A nanobody against a Bacillales ATP-grasp protein

The target is an ATP-grasp domain-containing protein from Bacillales: MKLLFCSDPLNDRQVDPEYEMEYNMAKELSIPVELVSLESLLEGNSSKAIKRIPTSESQETVIYRGWMMKPAYYEQLYNALTIKNLFLINSPEAYVYGHYFPNSYEVIQAATPLSIWLDIESLHEGLEPIHEKLNVFGSRPIIIKDYVKSRKHEWEEACYIPDASDKHQVQYVVGNLIERQGEELSGGVVFREYIELEHLSKHPKSGMPLE

The starting nanobody, numbered sequentially along its chain: QVQLVESGGGSVQAGGSLRLSCAASGNSLSTYNIGWFRQAPGKEREGVAALFAIFGRTYYADSVKGRFTVSLDNAKNTVYLQMNSLKPEDTALYYCAAREGDIYEPSVGQSSLKYWGQGTQVTVSA

Predicted structure:
Amino acid sequence: MKLLFCSDPLNDRQVDPEYEMEYNMAKELSIPVELVSLESLLEGNSSKAIKRIPTSESQETVIYRGWMMKPAYYEQLYNALTIKNLFLINSPEAYVYGHYFPNSYEVIQAATPLSIWLDIESLHEGLEPIHEKLNVFGSRPIIIKDYVKSRKHEWEEACYIPDASDKHQVQYVVGNLIERQGEELSGGVVFREYIELEHLSKHPKSGMPLE
Amino acid sequence: QVQLVESGGGSVQAGGSLRLSCAASGNSLSTYNIGWFRQAPGKEREGVAALFAIFGRTYYADSVKGRFTVSLDNAKNTVYLQMNSLKPEDTALYYCAAREGDIYEPSVGQSSLKYWGQGTQVTVSA
């Protein structure tokens, strides 16, 4: 089993800095990691996207840990990897139907970080509509930020939501982000699936990856 | 849709600093993917820095990490490239470029960006 991360859009030999903590933790745990160039994939060059990934001698399962992508690109990635004996754990069909929602989630959770967003106009209508949009996350941990930056130093109060289905926690953390960003709130709020390597390294009580 | 105008280029001695500005008219850049590129004489144009404004993520080429910083001033609808500890090899024509952001297409590749400035010259003397 290998973990597949996106490379830095300006350097296909380096992991995207957003995923660097997970990448380094996987390496510390001696879990095989590989890099895919999302830039090349989005340009339609799937062979270039995976050129640095070695061909496996036998069939090997891979878990995608990168940016969420449109179904057509995921299918191209899936097909390209099969040429190298690498099989994404989620089929293109499973990815399309959003089977990364709660009903079958342990396997799908590792495939891609799910993100949604609400613009500033939608936030002015109140926080209650947010909960319907968050159904795509089920009870999973998520992080929030405005369109430009997060408040990572205020992790539990304005960034991290351990259970996306907990309406009180969602309203608390989102409300704090909005209040503390104030007039600097850029565009709206982004909600992103927080995928932890908990089964590999993280202590359960903190909710943060081991450092 | 945006129109981009760079400014702030000029001549500086090695070790100096410059700040490039990329002022946008039209839509707010707060949801755009934005890149800074440069082209030195006789070389291919290369990516220098990038900003995915929706996510607040910044990226830098290895040759400029720790020396250059990209930022967005939403009130002025302007992207900056702060260039410190400049070297003669930083001499180039610098461009800003952008496209509408999409959470499913966080791309800053040259072929993906739609709107380009005219460029501003930076010259670093030894």
């Amino acid at each position: 089993m290998k973990l597949l991360f996106c490379s830095d859009p300006l350097n296909d030999r380096q992991v995207d800095p957003e995923y660097e903590m997970e990448y380094n933790m996987a390496k510390e745990l001696s879990i095989p990691v590989e890099l895919v160039s999302l830039e090349s994939l989005l340009e339609g060059n799937s062979s270039k996207a995976i050129k640095r990934i070695p061909t496996s001698e036998s069939q090997e399962t891979v878990i995608y840990r990168g940016w969420m992508m449109k179904p057509a690109y995921y299918e191209q990635l899936y097909n390209a990897l099969t040429i190298k004996n690498l099989f994404l754990i989620n089929s293109p069909e499973a990815y399309v139907y959003g089977h990364y929602f709660p009903n079958s989630y342990e396997v799908i959770q590792a495939a891609t970080p799910l993100s949604i967003w609400l613009d500033i106009e939608s936030l002015h209508e109140g926080l209650e509509p947010i909960h319907e949009k968050l159904n795509v996350f089920g009870s999973r941990p998520i992080i929030i930020k405005d369109y430009v930056k997060s408040r990572k130093h205020e992790w539990e109060e304005a960034c991290y939501i351990p259970d996306a289905s907990d309406k009180h926690q969602v309203q608390y953390v989102v409300g704090n982000l909005i209040e503390r960003q104030g007039e600097e709130l850029s565009g709206g709020v982004v909600f992103r699936e927080y995928i932890e390597l908990e089964h590999l390294s993280k202590h359960p009580k903190s909710g943060m990856p081991l450092e | 849709q945006v129109q981009l105008v760079e400014s702030g280029g000029g001549s500086v001695q090695a070790g100096g600093s410059l700040r490039l500005s990329c002022a946008a008219s039209g839509n707010s850049l707060s949801t755009y993917n934005i890149g800074w590129f440069r082209q030195a004489p006789g070389k291919e144009r290369e990516g220098v820095a990038a900003l995915f404004a929706i996510f607040g993520r910044t990226y830098y080429a290895d040759s400029v990490k720790g020396r250059f910083t990209v930022s967005l001033d939403n009130a002025k609808n302007t992207v900056y490239l702060q260039m410190n500890s400049l070297k003669p090899e930083d001499t180039a024509l610098y461009y800003c470029a952008a496209r509408e952001g999409d959470i499913y297409e966080p791309s800053v590749g040259q072929s993906s960006l739609k709107y380009w400035g005219q460029g501003t010259q930076v010259t670093v003397s030894a």

All structures and binding effects here are computed rather than measured, and they may be mistaken.

The first mutant combines A53V in CDR2 with S107W and V108R in CDR3, and is predicted to be a far worse binder than the starting design. The binder's Ala53 has no steady contact, but its Ser107 and the backbone of Val108 both hydrogen-bond to the target's Glu39. Two bulky replacements may crowd that spot, though the mutant cannot be placed reliably and no single swap can be blamed. The starting design remains the incumbent.

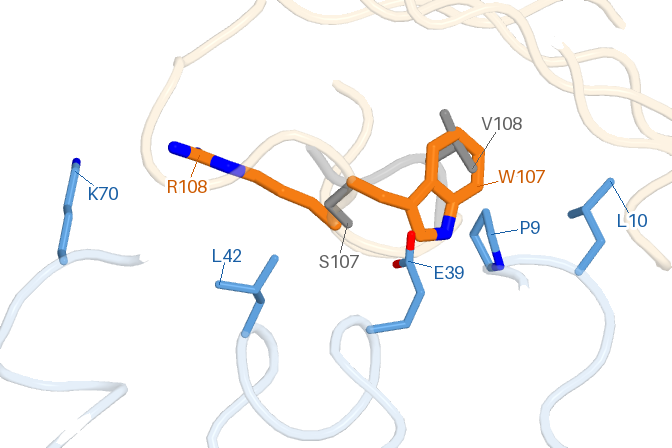
V108R and S107W laid onto the earlier pose near the target's Pro9, Glu39 and Leu42, with old side chains gray, new ones orange and target residues blue. Each close-up shows one of several predicted models, with close polar atoms joined by dashes; the text follows the consensus of the predictions, so the two can differ.

Next come G56L, Y59K and G109S, a probable severe impairment, and none is kept. The binder's Tyr59, in CDR2, lies against the target's Pro9, Leu10, Asp16 and Pro17 and hydrogen-bonds to Asp16. Lysine offers a charge but no ring to cover that surface. The two glycines may also need to stay small: Gly56 grazes the target's Val148, and Gly109 makes a backbone hydrogen bond to its Glu39. With no trustworthy model of the complex, these remain guesses.

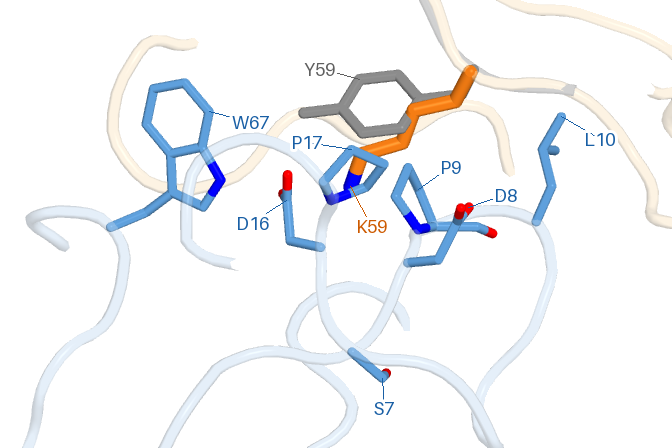
Y59K laid onto the earlier pose beside the target's Pro9, Leu10, Asp16 and Pro17.

D102Q, a single swap in CDR3, raises the predicted affinity and becomes the incumbent. The binder's Asp102 forms a salt bridge with the target's Lys70, whereas the neutral glutamine has no steady partner. The pose shifts: the binder's Arg57 reaches the target's Pro17, and its Glu105 settles against Leu38 and Leu42, while its Pro106 leaves Leu38. The bridge may have been holding the loop in a less favorable position.

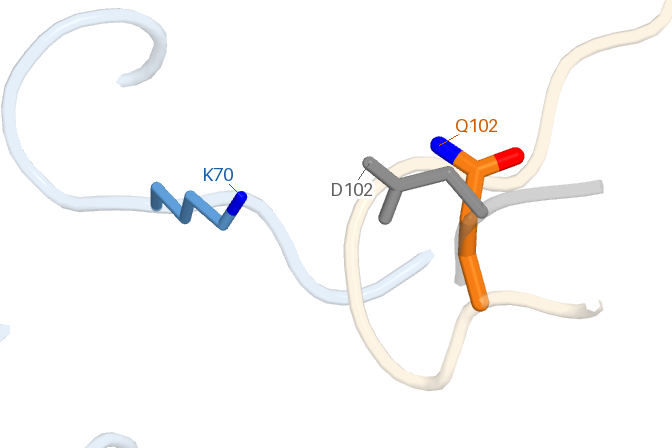
D102Q with the target's Lys70.

With Q102D and V108T, the binder likely ranks far below the incumbent. The salt bridge to the target's Lys70 returns, and the binder loses its Arg57 contact with Pro17, its Glu105 contact with Leu38 and its Phe52 contact with Trp67. The more polar Thr108 keeps the backbone bond to the target's Glu39 but gives up valine's contact with Pro9. Either swap could contribute, and both are dropped.

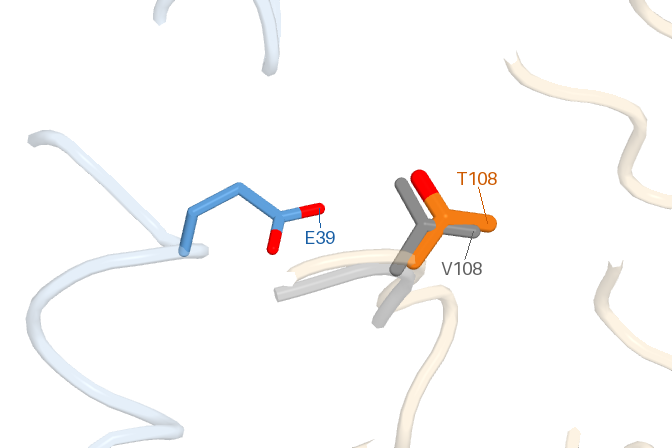
V108T at the target's Glu39, with the old binder laid onto the new pose.

P106R, compared with the incumbent, produces much looser predicted binding and is discarded. The binder's Pro106, in CDR3, rests against the target's Trp67. Arginine trades a compact ring that restrains the backbone for a long, flexible, charged chain, and this loop may not accommodate it. No dependable pose emerges to show what happens.

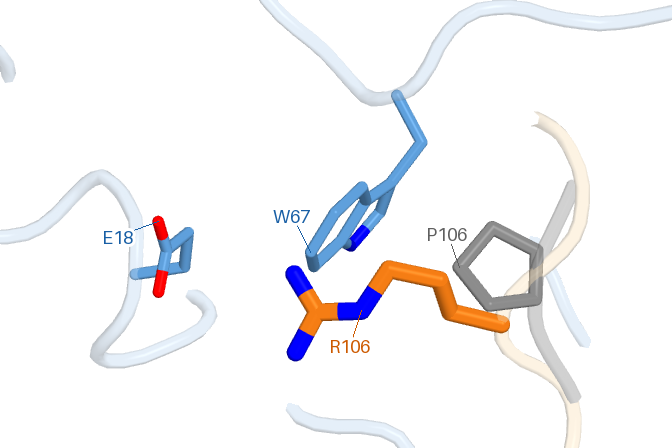
P106R laid onto the earlier pose near the target's Glu18 and Trp67.

Y104F and S112Q, both in CDR3, make for a better binder in the prediction, and both carry forward. Phe104 lies against the target's Met68, Met69 and Lys70 just as the tyrosine does, so the hydroxyl seems dispensable on this largely greasy patch. Gln112 brushes the target's Leu42, where serine has no steady contact. The pose also moves, and these modest contact changes do not tell us which swap helps.

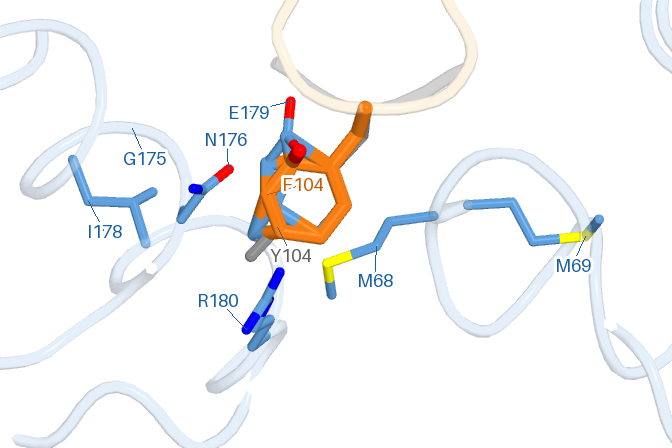
Y104F by the target's Met68 and Met69, with the old binder laid onto the new pose.

Q102D paired with Q110E is a probable large impairment, so the incumbent stays. Position 110, also in CDR3, has no steady contact as either residue. Asp102 again bridges to the target's Lys70, the pose shifts, and the same contacts of the binder's Phe52, Arg57 and Glu105 disappear, although Arg57 finds others. The repetition suggests that this bridge comes at the expense of better packing elsewhere.

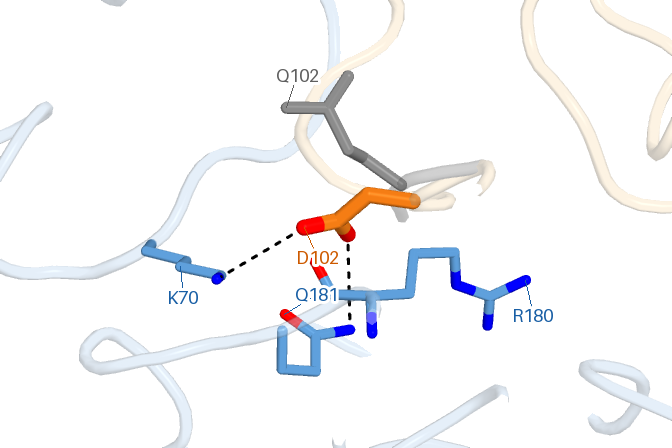
Q102D near the target's Lys70, with the old binder laid onto the new pose.

The combination of F55Y, Q102D and P106R lowers the predicted affinity and is set aside. In CDR2, residue 55 leaves the target's Trp67 for its Tyr172 and Gly175. Arg106 takes over proline's contact with Trp67 but finds no salt bridge, and Asp102 has no steady partner. The binder's Glu105 also loses the target's Leu38 and Leu42. The loss of packing could explain the decline, but it cannot be assigned to one swap.

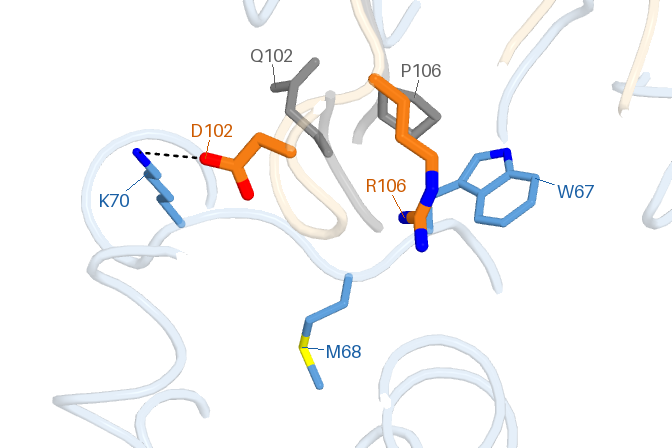
P106R and Q102D with the target's Trp67, Met68 and Lys70.

With P106R alone, now in the background carrying Phe104 and Gln112, the binder likely ranks far below the incumbent, and the swap is not kept. The arginine itself looks well placed: it lies along the target's Pro9, Leu38 and Trp67, hydrogen-bonds to the Ser7 backbone and forms salt bridges with Asp16 and Glu39. Its neighbors lose out, however. The binder's Phe104 comes off Met69, and its Glu105 loses both Leu38 and the salt bridge to Lys70. Perhaps the loop has to strain to deliver the arginine.

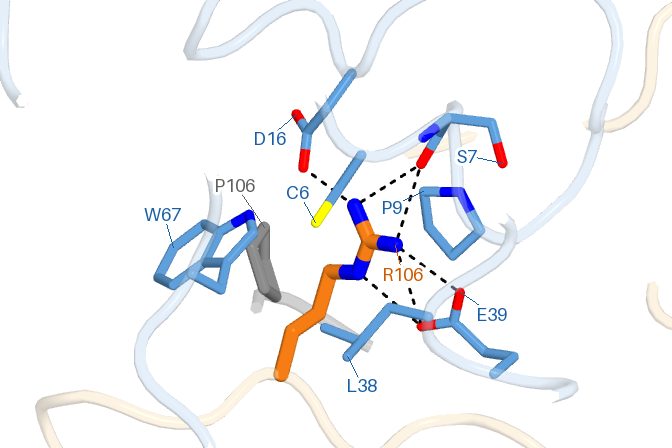
P106R among the target's Ser7, Pro9, Asp16, Leu38, Glu39 and Trp67.

F55Y together with P106R also produces much looser predicted binding than the incumbent, and neither is retained. Tyr55 stays on the target's Trp67 as phenylalanine does, and Arg106 builds the same network as in the previous mutant. The binder's Phe104 again loses Met69, and its Glu105 loses Leu38 and Leu42. The extra hydroxyl at 55 offers no apparent rescue.

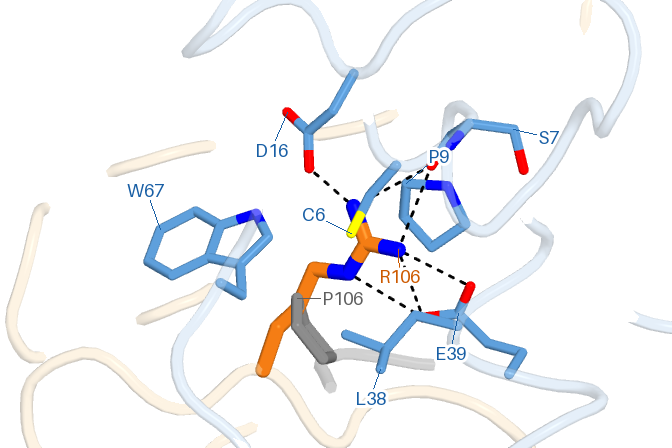
P106R in the mutant that also carries F55Y, with the target's Ser7, Asp16, Glu39 and Trp67.

Three consecutive CDR3 swaps, P106R, S107L and V108F, make for a better predicted binder, which becomes the incumbent. Arg106 again joins the target's Asp16, Glu39 and Ser7 backbone, flanked by Pro9, Leu38 and Trp67. Leu107 gives up serine's hydrogen bond to Glu39 and lightly meets Leu42, while Phe108 leans against Glu39 in place of valine's backbone bond and Pro9 contact. Some packing is still lost, but in the shifted pose the binder's Phe104 gains a backbone-to-backbone hydrogen bond with the target's Met68, its Glu105 also meets Met68, and its Tyr59 reaches Asp8. Since arginine alone fares badly, one or both hydrophobic neighbors presumably let the loop settle around it.

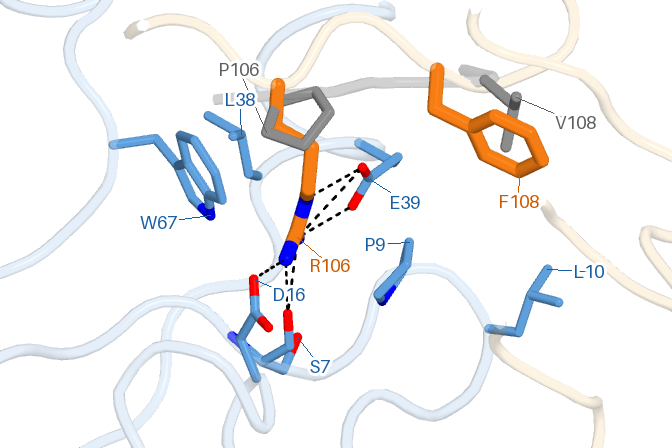
P106R and V108F with the target's Ser7, Pro9, Asp16, Leu38, Glu39 and Trp67.

The reversion R106P is a probable severe impairment and is rejected. Proline can supply neither the salt bridges to the target's Asp16 and Glu39 nor the hydrogen bond to its Ser7 backbone, and the mutant has no credible docked position. So Leu107 and Phe108 do not carry the gain by themselves: the preferred residue at 106 depends on its neighbors.

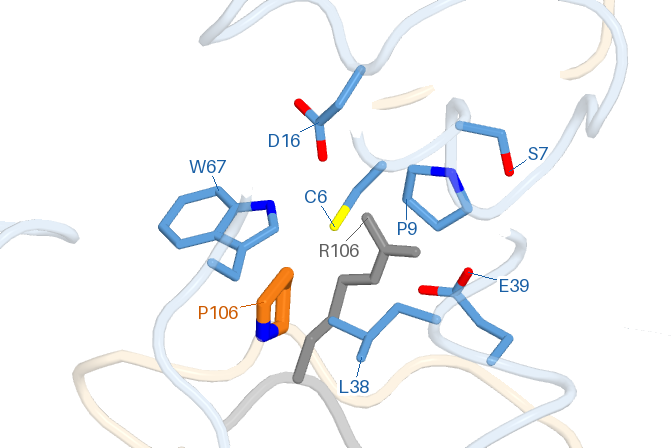
R106P with the target's Ser7, Asp16, Glu39 and Trp67.

F55Y, Q102D and Q110E leave the predicted affinity about level, and the incumbent holds. Tyr55 keeps the contact with the target's Trp67, and residue 110 goes from a glancing contact with the target's Glu43 to a backbone hydrogen bond. Asp102 forms no bridge to Lys70 here, which may be why it is tolerated in this loop.

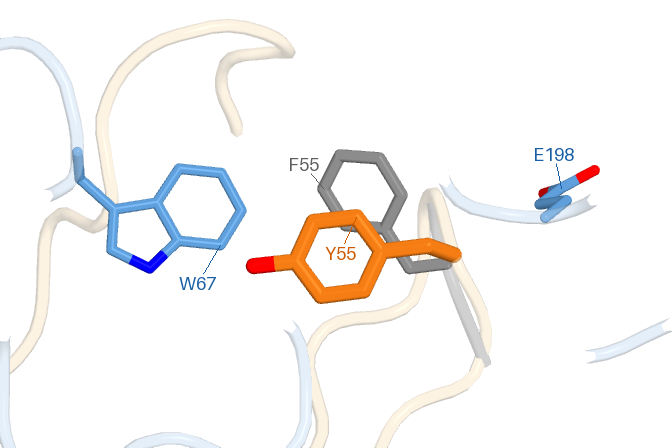
F55Y by the target's Trp67, with the old binder laid onto the new pose.

With Q102D, R106M and F108V, the binder likely ranks far below the incumbent, and all three are dropped. Methionine is long like arginine but has no charge for the target's Asp16 and Glu39, and valine removes the ring that lies against Glu39. Asp102 has just been tolerated, so suspicion falls on those two, though the pose is too uncertain to interpret.

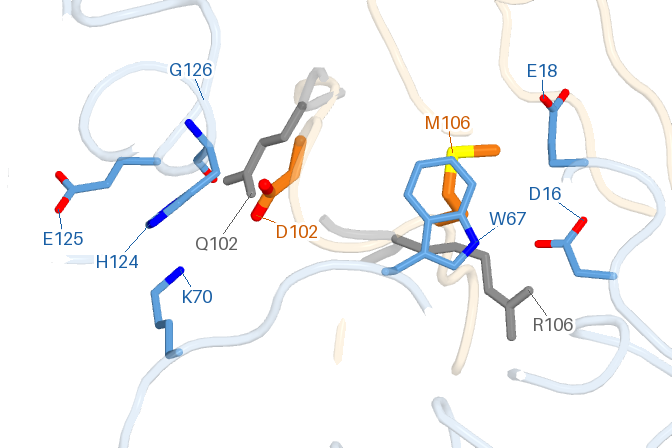
R106M and Q102D laid onto the earlier pose near the target's Asp16, Glu18, Trp67 and Lys70.

Q102D and Q110E, compared with the present incumbent, produce equivalent predicted binding and are not adopted. Despite a shift in pose, Asp102 has no steady partner, and Glu110 only skims the target's Glu43, as glutamine does. This same pair is very costly in the earlier loop, where Asp102 engages Lys70, which again points to the bridged arrangement more than to the acidic residues themselves.

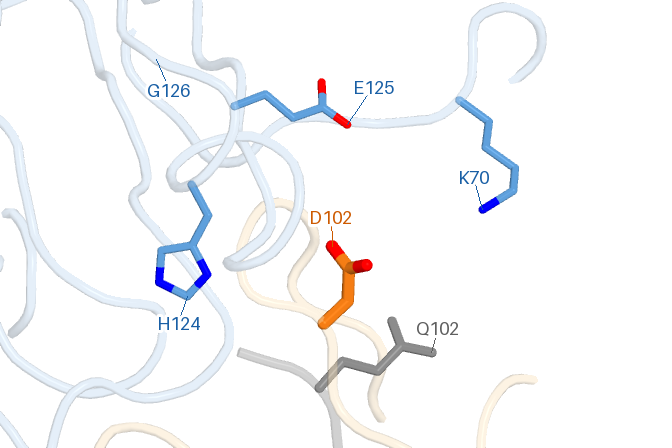
Q102D with the target's Lys70 and His124.

F55Y with I103L makes for an essentially unchanged binder in the prediction, so neither swap is carried forward. Either aromatic ring at 55 sits against the target's Trp67. In CDR3, Ile103 only grazes Trp67, while Leu103 meets the target's Arg151 in a shifted pose, with no evident net benefit.

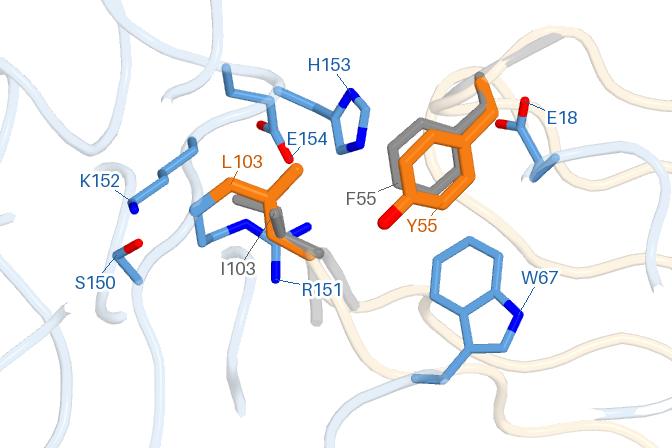
I103L and F55Y near the target's Trp67 and Arg151, with the old binder laid onto the new pose.

The best design overall carries D102Q, Y104F, P106R, S107L, V108F and S112Q, all in CDR3. It is predicted to bind far better than the start, with a confidently modelled interface.

Its sequence is: QVQLVESGGGSVQAGGSLRLSCAASGNSLSTYNIGWFRQAPGKEREGVAALFAIFGRTYYADSVKGRFTVSLDNAKNTVYLQMNSLKPEDTALYYCAAREGQIFERLFGQSQLKYWGQGTQVTVSA

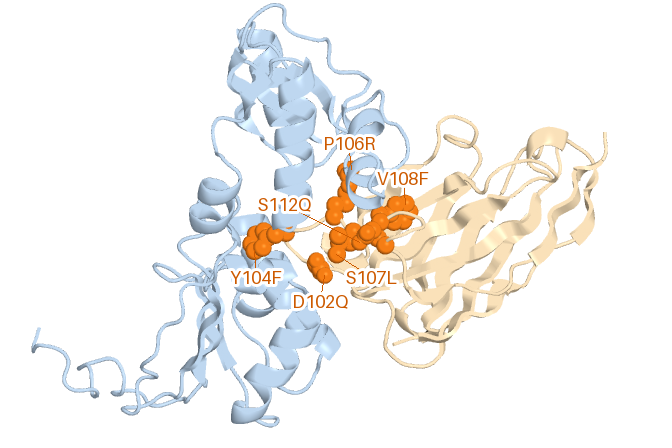
The whole final complex, with the target pale blue, the binder pale orange and the side chains that differ from the start as orange spheres.

For this target, the predictions favor an arginine at binder position 106, reaching the acidic Asp16 and Glu39 between Pro9, Leu38 and Trp67, provided it comes with hydrophobic neighbors such as Leu107 and Phe108. They favor an aromatic ring at 104 against the target's Met68, with Glu105 alongside pairing with Lys70, and Gln112 resting on Leu42. Outside CDR3, the best model keeps an aromatic residue at 55 on the target's Trp67, Arg57 paired with Glu18, Tyr59 covering Pro9 and Pro17 while bonding to Asp16, and the framework's Asp62 bonding to Asn11, although Arg57 and Asp62 are never varied. Positions 103 and 110 appear to tolerate conservative swaps. The predictions argue against an aspartate at 102 where it bridges to the target's Lys70, against arginine at 106 in the original Ser107 and Val108 setting, and against removing that arginine once its neighbors suit it. Positions 106 to 108 are best designed as a unit.